The starting design is a 94-residue helical minibinder that lies against a Trm112 family protein from a Planctomycetales bacterium. All structures and binding effects described here are predictions, and none is measured.

Target sequence: MDDQWLATLRCPVSGQNLRRMTGDEHRALNEQIVAGTVFTRVGTRVQQPIDDGLCTLDGNWLYPIVAAIPQLVAAEAIELTARQSASPPVPDNSMKEVRER

Starting binder sequence: SLEELEDSKKKKKILKVILNGLYLLENKIINNDPSPEKMKKLEKIMEIYEKESKKVSSAKDARKLARKVRKLLIKNFPEYKGDPLFKYIIKAIQ

In silico complex, binder last:
């Protein structure tokens, strides 16, 4: 993935810049997905390991990449655990669904 | 049948790529280049996708919709010719 355009994207939940998930983060997240302990922002359990993703700089939110296209959808944002990030609990400061308010 | 299951999976993947591409462009407009005109153009394309995706029954139909959306994006956003994110989106949904 070309990094040239990543700087133009923002997390739809928090407004933070996004970065590529590291290999260690990827491995840890997929282990947690297999264990059934990973949820989206709206509470849906993530059922399948992911191939790649973008996360916020603070490490609280992750967006899977599907067929080379990141899924920048607030409702589908994967909430990362405190174990992967020492960030404060995620406030829900967005009232909007995927594309609608 | 296995053939129908494989076609259905491919169809769903293609549709998801189109939708994710539209959301990616929305993100760019909102955060870097806001304009009611640009948002209105994108919203019309999203409406076309939403209506037509419900009628897609095969991977072949999904690929037709992908080409249609790609053409609509190129036609309606000539100002993004040469933009790295826009080029990435157009390449991914073809």
């Amino acid at each position: 993935m070309d990094d040239q355009w990543l700087a133009t994207l923002r997390c739809p939940v928090s407004g933070q810049n996004l970065r590529r998930m590291t290999g260690d983060e990827h491995r840890a997240l997929n282990e947690q997905i297999v264990a059934g302990t990973v949820f989206t922002r709206v509470g849906t359990r993530v059922q399948q390991p992911i191939d790649d993703g973008l996360c916020t700089l603070d490490g609280n939110w992750l967006y899977p990449i599907v067929a080379a296209i990141p899924q920048l959808v607030a409702a589908e944002a994967i909430e990362l655990t405190a174990r992967q990030s020492a960030s404060p609990p995620v406030p829900d400061n967005s009232m909007k669904e995927v594309r609608e308010r | 049948s296995l053939e129908e299951l494989e076609d259905s999976k491919k169809k769903k993947k293609i549709l998801k790529v189109i939708l994710n591409g539209l959301y990616l462009l929305e993100n760019k407009i909102i955060n870097n280049d806001p304009s009611p005109e640009k948002m209105k153009k994108l919203e019309k394309i999203m409406e076309i996708y939403e209506k037509e995706s419900k009628k897609v029954s095969s991977a072949k139909d999904a690929r037709k919709l992908a080409r249609k959306v790609r053409k609509l994006l190129i036609k309606n956003f000539p100002e993004y010719k040469g933009d790295p994110l826009f080029k990435y989106i157009i390449k991914a949904i073809q």

The binder uses its first and fourth helices to engage a surface made mostly of loops. Helix 1 runs along the target's Val66 to Val73 stretch and reaches target Thr8, Leu9 and Arg10. Helix 4 rests on target Gln4, Trp5, Ala68 and Ile69. Each candidate is built on, and compared with, the current lead, which at the outset is this design.

The first candidate, L19R, replaces Leu19 in binder helix 1, which has no steady contact with the target. With this substitution, binding is predicted to go up sharply. Arg19 forms a salt bridge with target Glu76, and binder Asn32 gains a hydrogen bond to the backbone of target Thr8. The long, positive side chain probably helps by reaching a charge that leucine cannot use. L19R becomes the current lead.

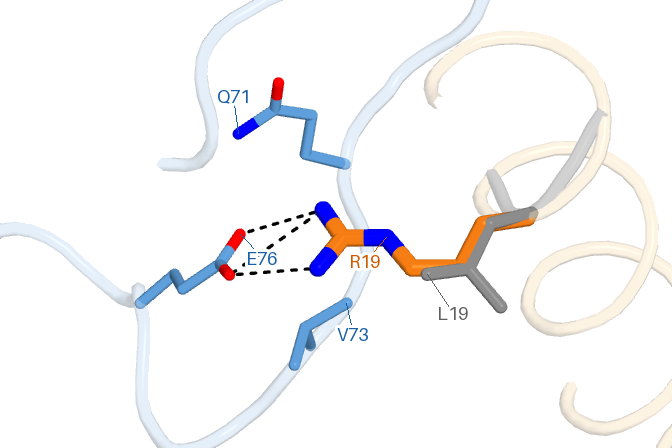
L19R near target Gln71, Val73 and Glu76, with the old side chain in gray, the new one in orange and target residues in blue. Only one of the repeated predictions is pictured each time, with dashes for its possible hydrogen bonds; the discussion ignores those that don't recur across predictions.

N20L alters binder Asn20, which lies against target Ile69 and Gln71 and hydrogen-bonds to the latter. The modelled grip loosens, and the lead is unchanged. Leu20 touches the same residues without the hydrogen bond. Binder Lys16 gains a bond to Gln71, but binder Tyr88 loses contact with target Met1 and Ile69. A bulkier side chain may be hard to fit so close to this loop.

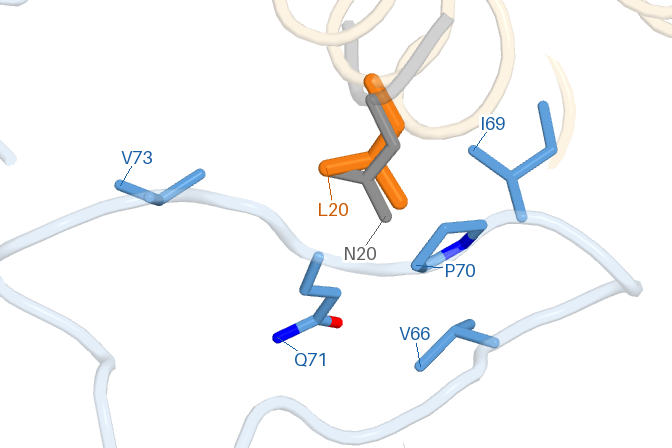
N20L with target Ile69, Pro70 and Gln71.

N31P places proline in helix 1 where Asn31 rests on target Arg10. In a word, the prediction is worse, and by a wide margin. The variant has no reliable docked arrangement and is dropped. Proline lacks the backbone NH that helical hydrogen bonding needs, so it may distort this end of the helix.

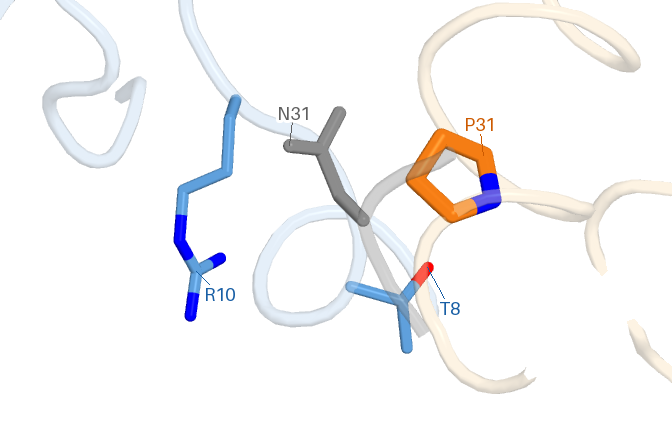
N31P laid onto the earlier design's pose, with target Thr8 and Arg10.

K16R exchanges binder Lys16, which touches target Val66, for another positive residue. Predicted affinity stays about level with the current lead, which is retained. Arg16 keeps Val66 and also reaches Gln71, while binder Tyr88 loses target Met1. Either long, basic side chain appears to serve here.

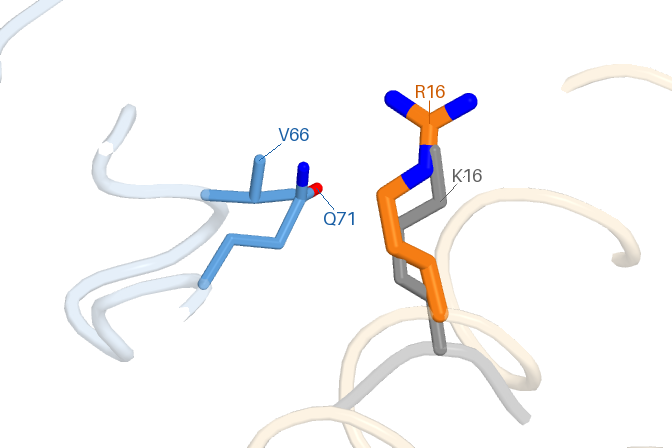
K16R with target Val66 and Gln71.

Y23W enlarges the helix 1 aromatic that lies against target Val73 and, in the current lead, Arg101. Binding is expected to be compromised, so the substitution is not kept. Trp23 retains only the Val73 contact. The larger double ring may fit this spot less well than a single ring.

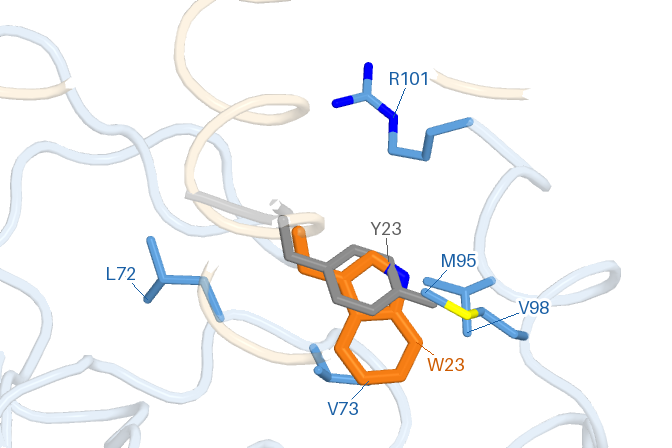
Y23W with target Leu72, Val73 and Arg101.

L24H changes binder Leu24, which nestles among target Leu9, Pro70 and Leu72. The prediction classes it as strongly affinity-reducing, and it is discarded. No dependable pose emerges. A polar imidazole is probably ill suited to this hydrophobic patch, which offers little to satisfy its hydrogen-bonding groups.

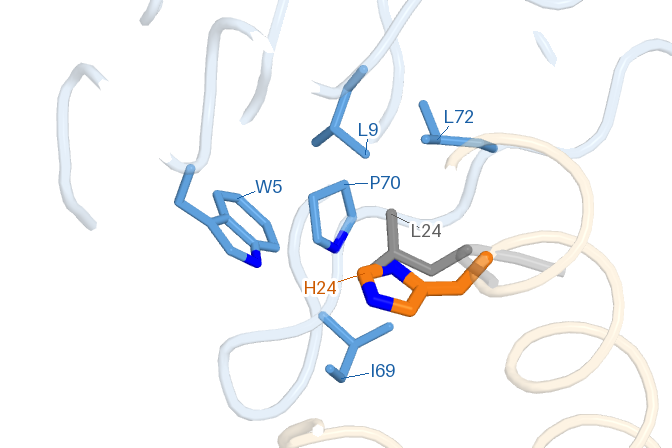
L24H with target Leu9, Pro70 and Leu72.

M46W lies in binder helix 2, where Met46 only grazes target Arg101. With tryptophan here, predicted binding stays essentially flat, and the lead stands. Trp46 makes no persistent target contact, and binder Tyr88 loses target Met1. The position seems too peripheral for added bulk to help.

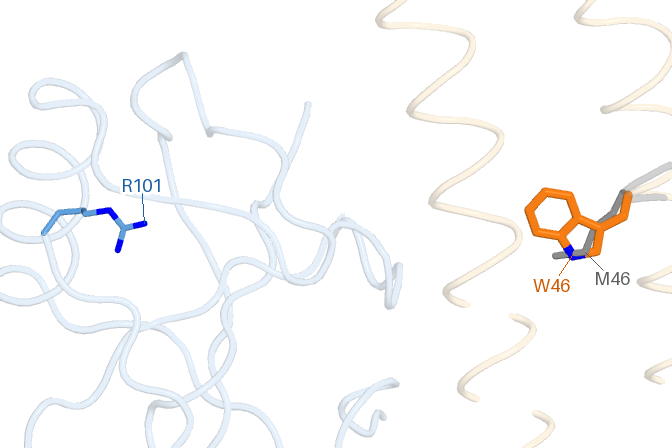
M46W with target Arg101.

L85F alters binder helix 4, where Leu85 leans on target Trp5. The computed hold on the target weakens, and the candidate is set aside. Phe85 touches both Trp5 and Leu9. Nearby, binder Lys28 picks up target Thr8, while binder Leu24 gains target Ile69 but loses Leu72. The rigid ring may disturb the neighboring packing enough to outweigh its added contact.

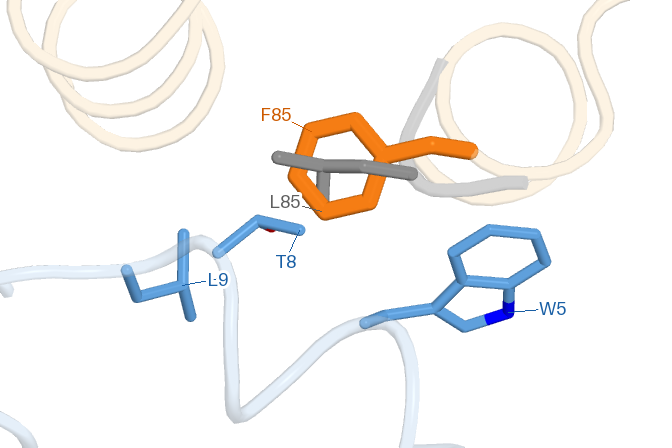
L85F with target Trp5, Thr8 and Leu9.

L85K replaces the same leucine beside target Trp5 with a charged residue. The predicted effect is best summed up as neutral, and Leu85 stays. Lys85 still lies on Trp5 and hydrogen-bonds to target Thr8, and binder Leu24 and Ile89 also gain Trp5. In exchange, binder Leu24, Asn32 and Tyr88 lose their packing on target Leu72, Thr8 and Ile69, respectively. Lysine's flexible carbon chain can apparently stand in for leucine. Since Leu24 loses Leu72 here too, that loss alone is unlikely to explain the phenylalanine result.

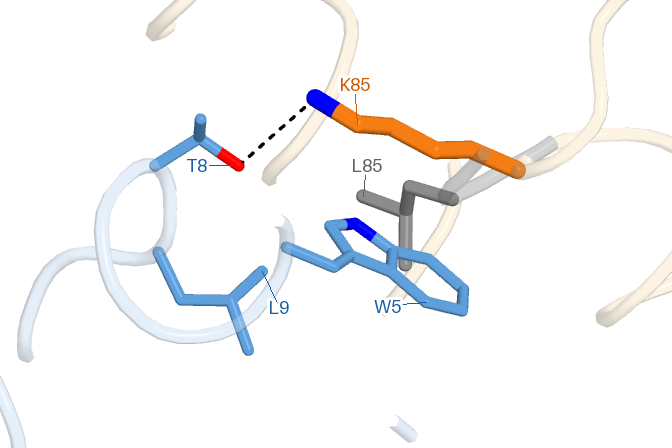
L85K with target Trp5, Thr8 and Leu9.

L24I swaps the leucine that meets target Leu9, Pro70 and Leu72 for its isomer. Predicted affinity falls relative to the current lead, which remains in place. Ile24 holds Pro70 and Leu72 but misses Leu9, and binder Tyr88 loses target Met1. Isoleucine branches closer to the backbone, which suggests that this patch depends on shape as well as hydrophobicity.

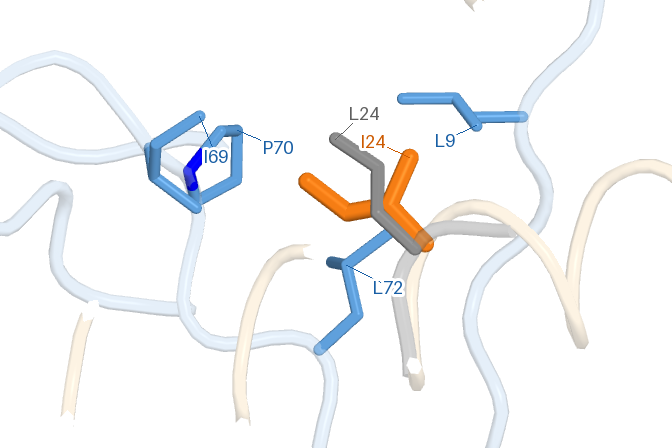
L24I with target Leu9, Pro70 and Leu72.

A92K lengthens Ala92, a helix 4 residue that touches target Ile69. Binding is predicted to improve. Lys92 touches the same isoleucine and gains no new partner, so the contacts do not explain the result. Its longer carbon chain may simply cover Ile69 more fully. The current lead becomes L19R/A92K.

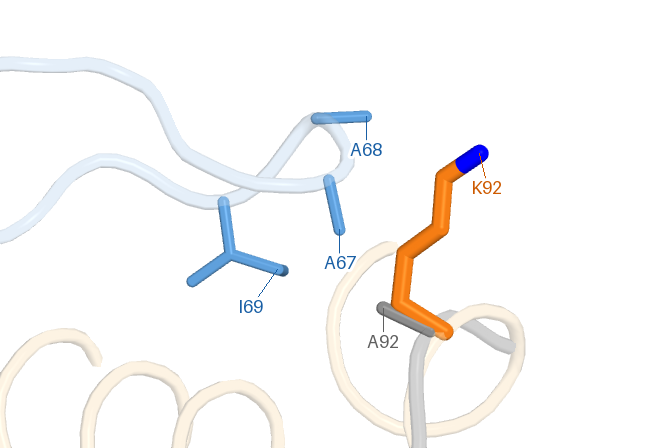
A92K with target Ala67, Ala68 and Ile69.

R19H replaces the binder arginine that pairs with target Glu76. It is classed as affinity-reducing in the prediction, and Arg19 is kept. His19 merely brushes target Val73 and Glu76, and the salt bridge is gone. Histidine is shorter and mostly uncharged at neutral pH, which supports the inference that this position needs reach and positive charge.

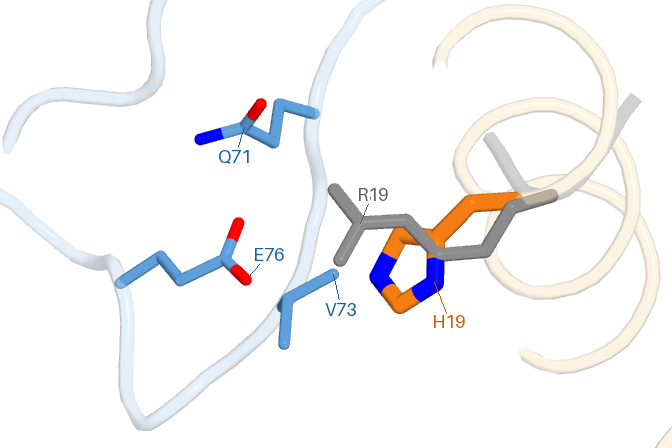
R19H with target Gln71, Val73 and Glu76.

Y88F removes the hydroxyl from binder Tyr88, which contacts target Trp5, Ala68 and Ile69 and hydrogen-bonds to the Ala68 backbone. Without it, predicted binding is about the same, and the lead does not change. Phe88 gives up Ala68, including the hydrogen bond, but stays on Trp5 and Ile69. The ring therefore seems to supply most of this position's contribution.

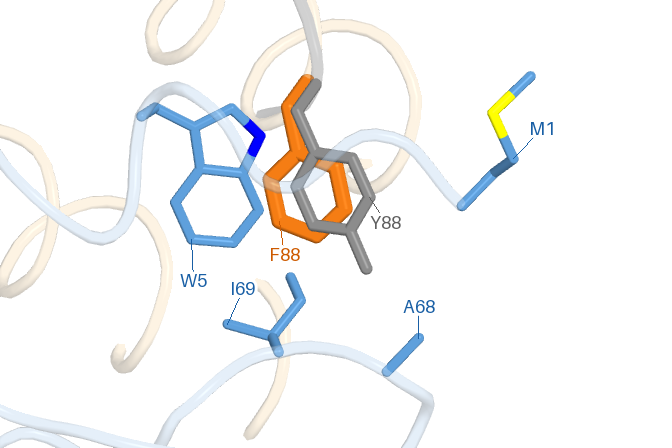
Y88F with target Trp5, Ala68 and Ile69.

N27K alters Asn27 in helix 1, which sits against target Leu9 and Leu72 and hydrogen-bonds to the backbone of target Arg10. The modelled grip is greatly loosened, and the candidate is rejected. The complex cannot be placed with confidence. Lysine is probably too long to reproduce the compact amide's backbone bond, and it would bring a positive charge near the leucines and Arg10.

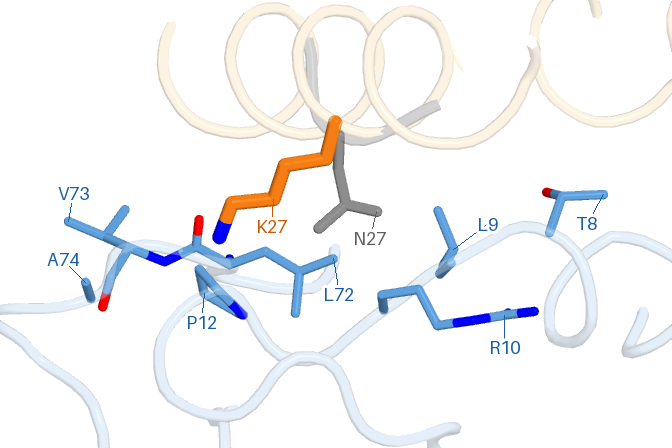
N27K laid onto the earlier design's pose, with target Leu9, Arg10 and Leu72.

Y23F trims the hydroxyl from binder Tyr23, whose only partner in the current lead is target Val73. The predicted verdict is neutral, and tyrosine is retained. Phe23 rests on Val73 as before. Taken with the tryptophan result, this suggests that ring size matters more here than the hydroxyl.

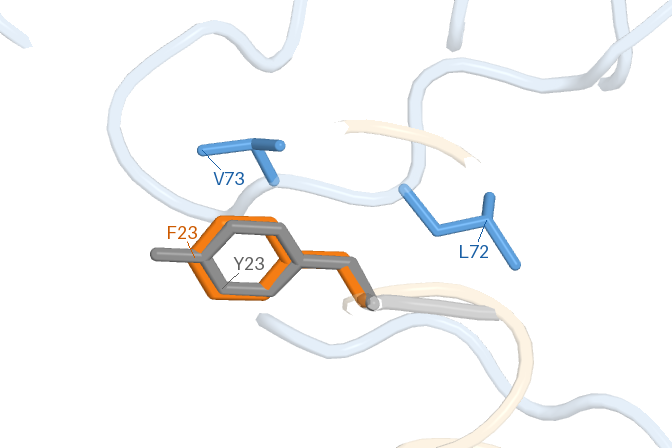
Y23F with target Leu72 and Val73.

N20G removes the side chain of binder Asn20, which in the current lead touches target Ile69 and Gln71. For this variant, predicted affinity rises. Gly20 makes only glancing contact with target Ile69, Pro70 and Gln71. Binder Lys16 gains a hydrogen bond to Gln71 involving the backbone, while binder Asn32 stops packing on target Thr8. Although glycine usually costs helix stability, here it may let the target loop settle closer, consistent with leucine's poorer showing. The current lead becomes L19R/N20G/A92K.

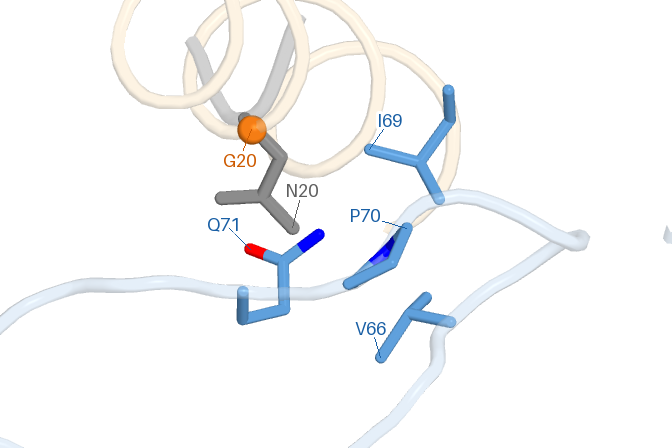
N20G with target Ile69, Pro70 and Gln71.

G20D puts an acidic side chain where Gly20 skims target Ile69, Pro70 and Gln71. Binding is expected to be severely compromised, and glycine stays. Asp20 presses on Gln71, and binder Val17 gains target Ile69. However, binder Lys16 loses both target Val66 and its bond to Gln71, and binder Tyr88 loses Ile69. Aspartate probably crowds the loop again while adding a charge with no positive partner.

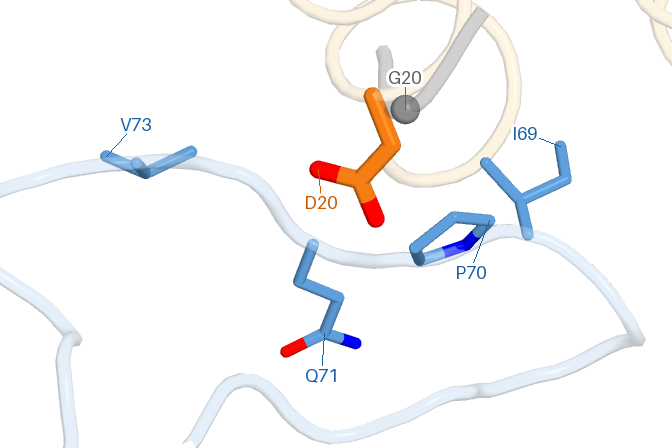
G20D with target Ile69, Pro70 and Gln71.

The best design overall is L19R/N20G/A92K. It is predicted to bind far better than the starting design, and its interface is modelled with confidence.

Final binder sequence: SLEELEDSKKKKKILKVIRGGLYLLENKIINNDPSPEKMKKLEKIMEIYEKESKKVSSAKDARKLARKVRKLLIKNFPEYKGDPLFKYIIKKIQ

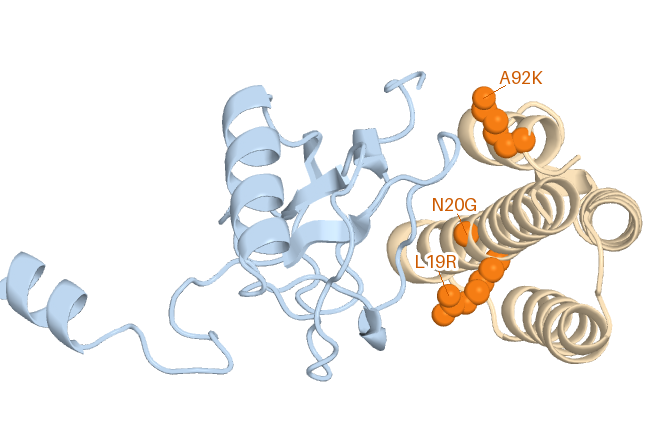
The final complex, with the target in pale blue, the binder in pale orange and side chains that differ from the start as orange spheres.

For this target, the predictions favor a closely fitted helix 1. Binder Leu24 suits the hydrophobic patch of target Leu9, Ile69, Pro70 and Leu72, and binder Asn27 supplies a compact amide for the backbone of target Arg10. Position 19 favors a long, positive side chain that reaches target Glu76, and position 20 does best as glycine, leaving room for the loop from Ile69 to Gln71. Position 16 accepts lysine or arginine against target Val66, and position 23 accepts tyrosine or phenylalanine against Val73.

On helix 4, the predictions support an aromatic ring at position 88 over target Trp5 and Ile69, with the hydroxyl optional. They also favor leucine or lysine at 85 beside Trp5, and lysine over alanine at 92 beside Ile69. They argue against larger rings at 23 and 85, leucine or aspartate at 20, leucine or histidine at 19, and isoleucine at 24. Histidine at 24, lysine at 27 and proline at 31 are especially disfavored, since each leaves the binder without a reliable predicted pose.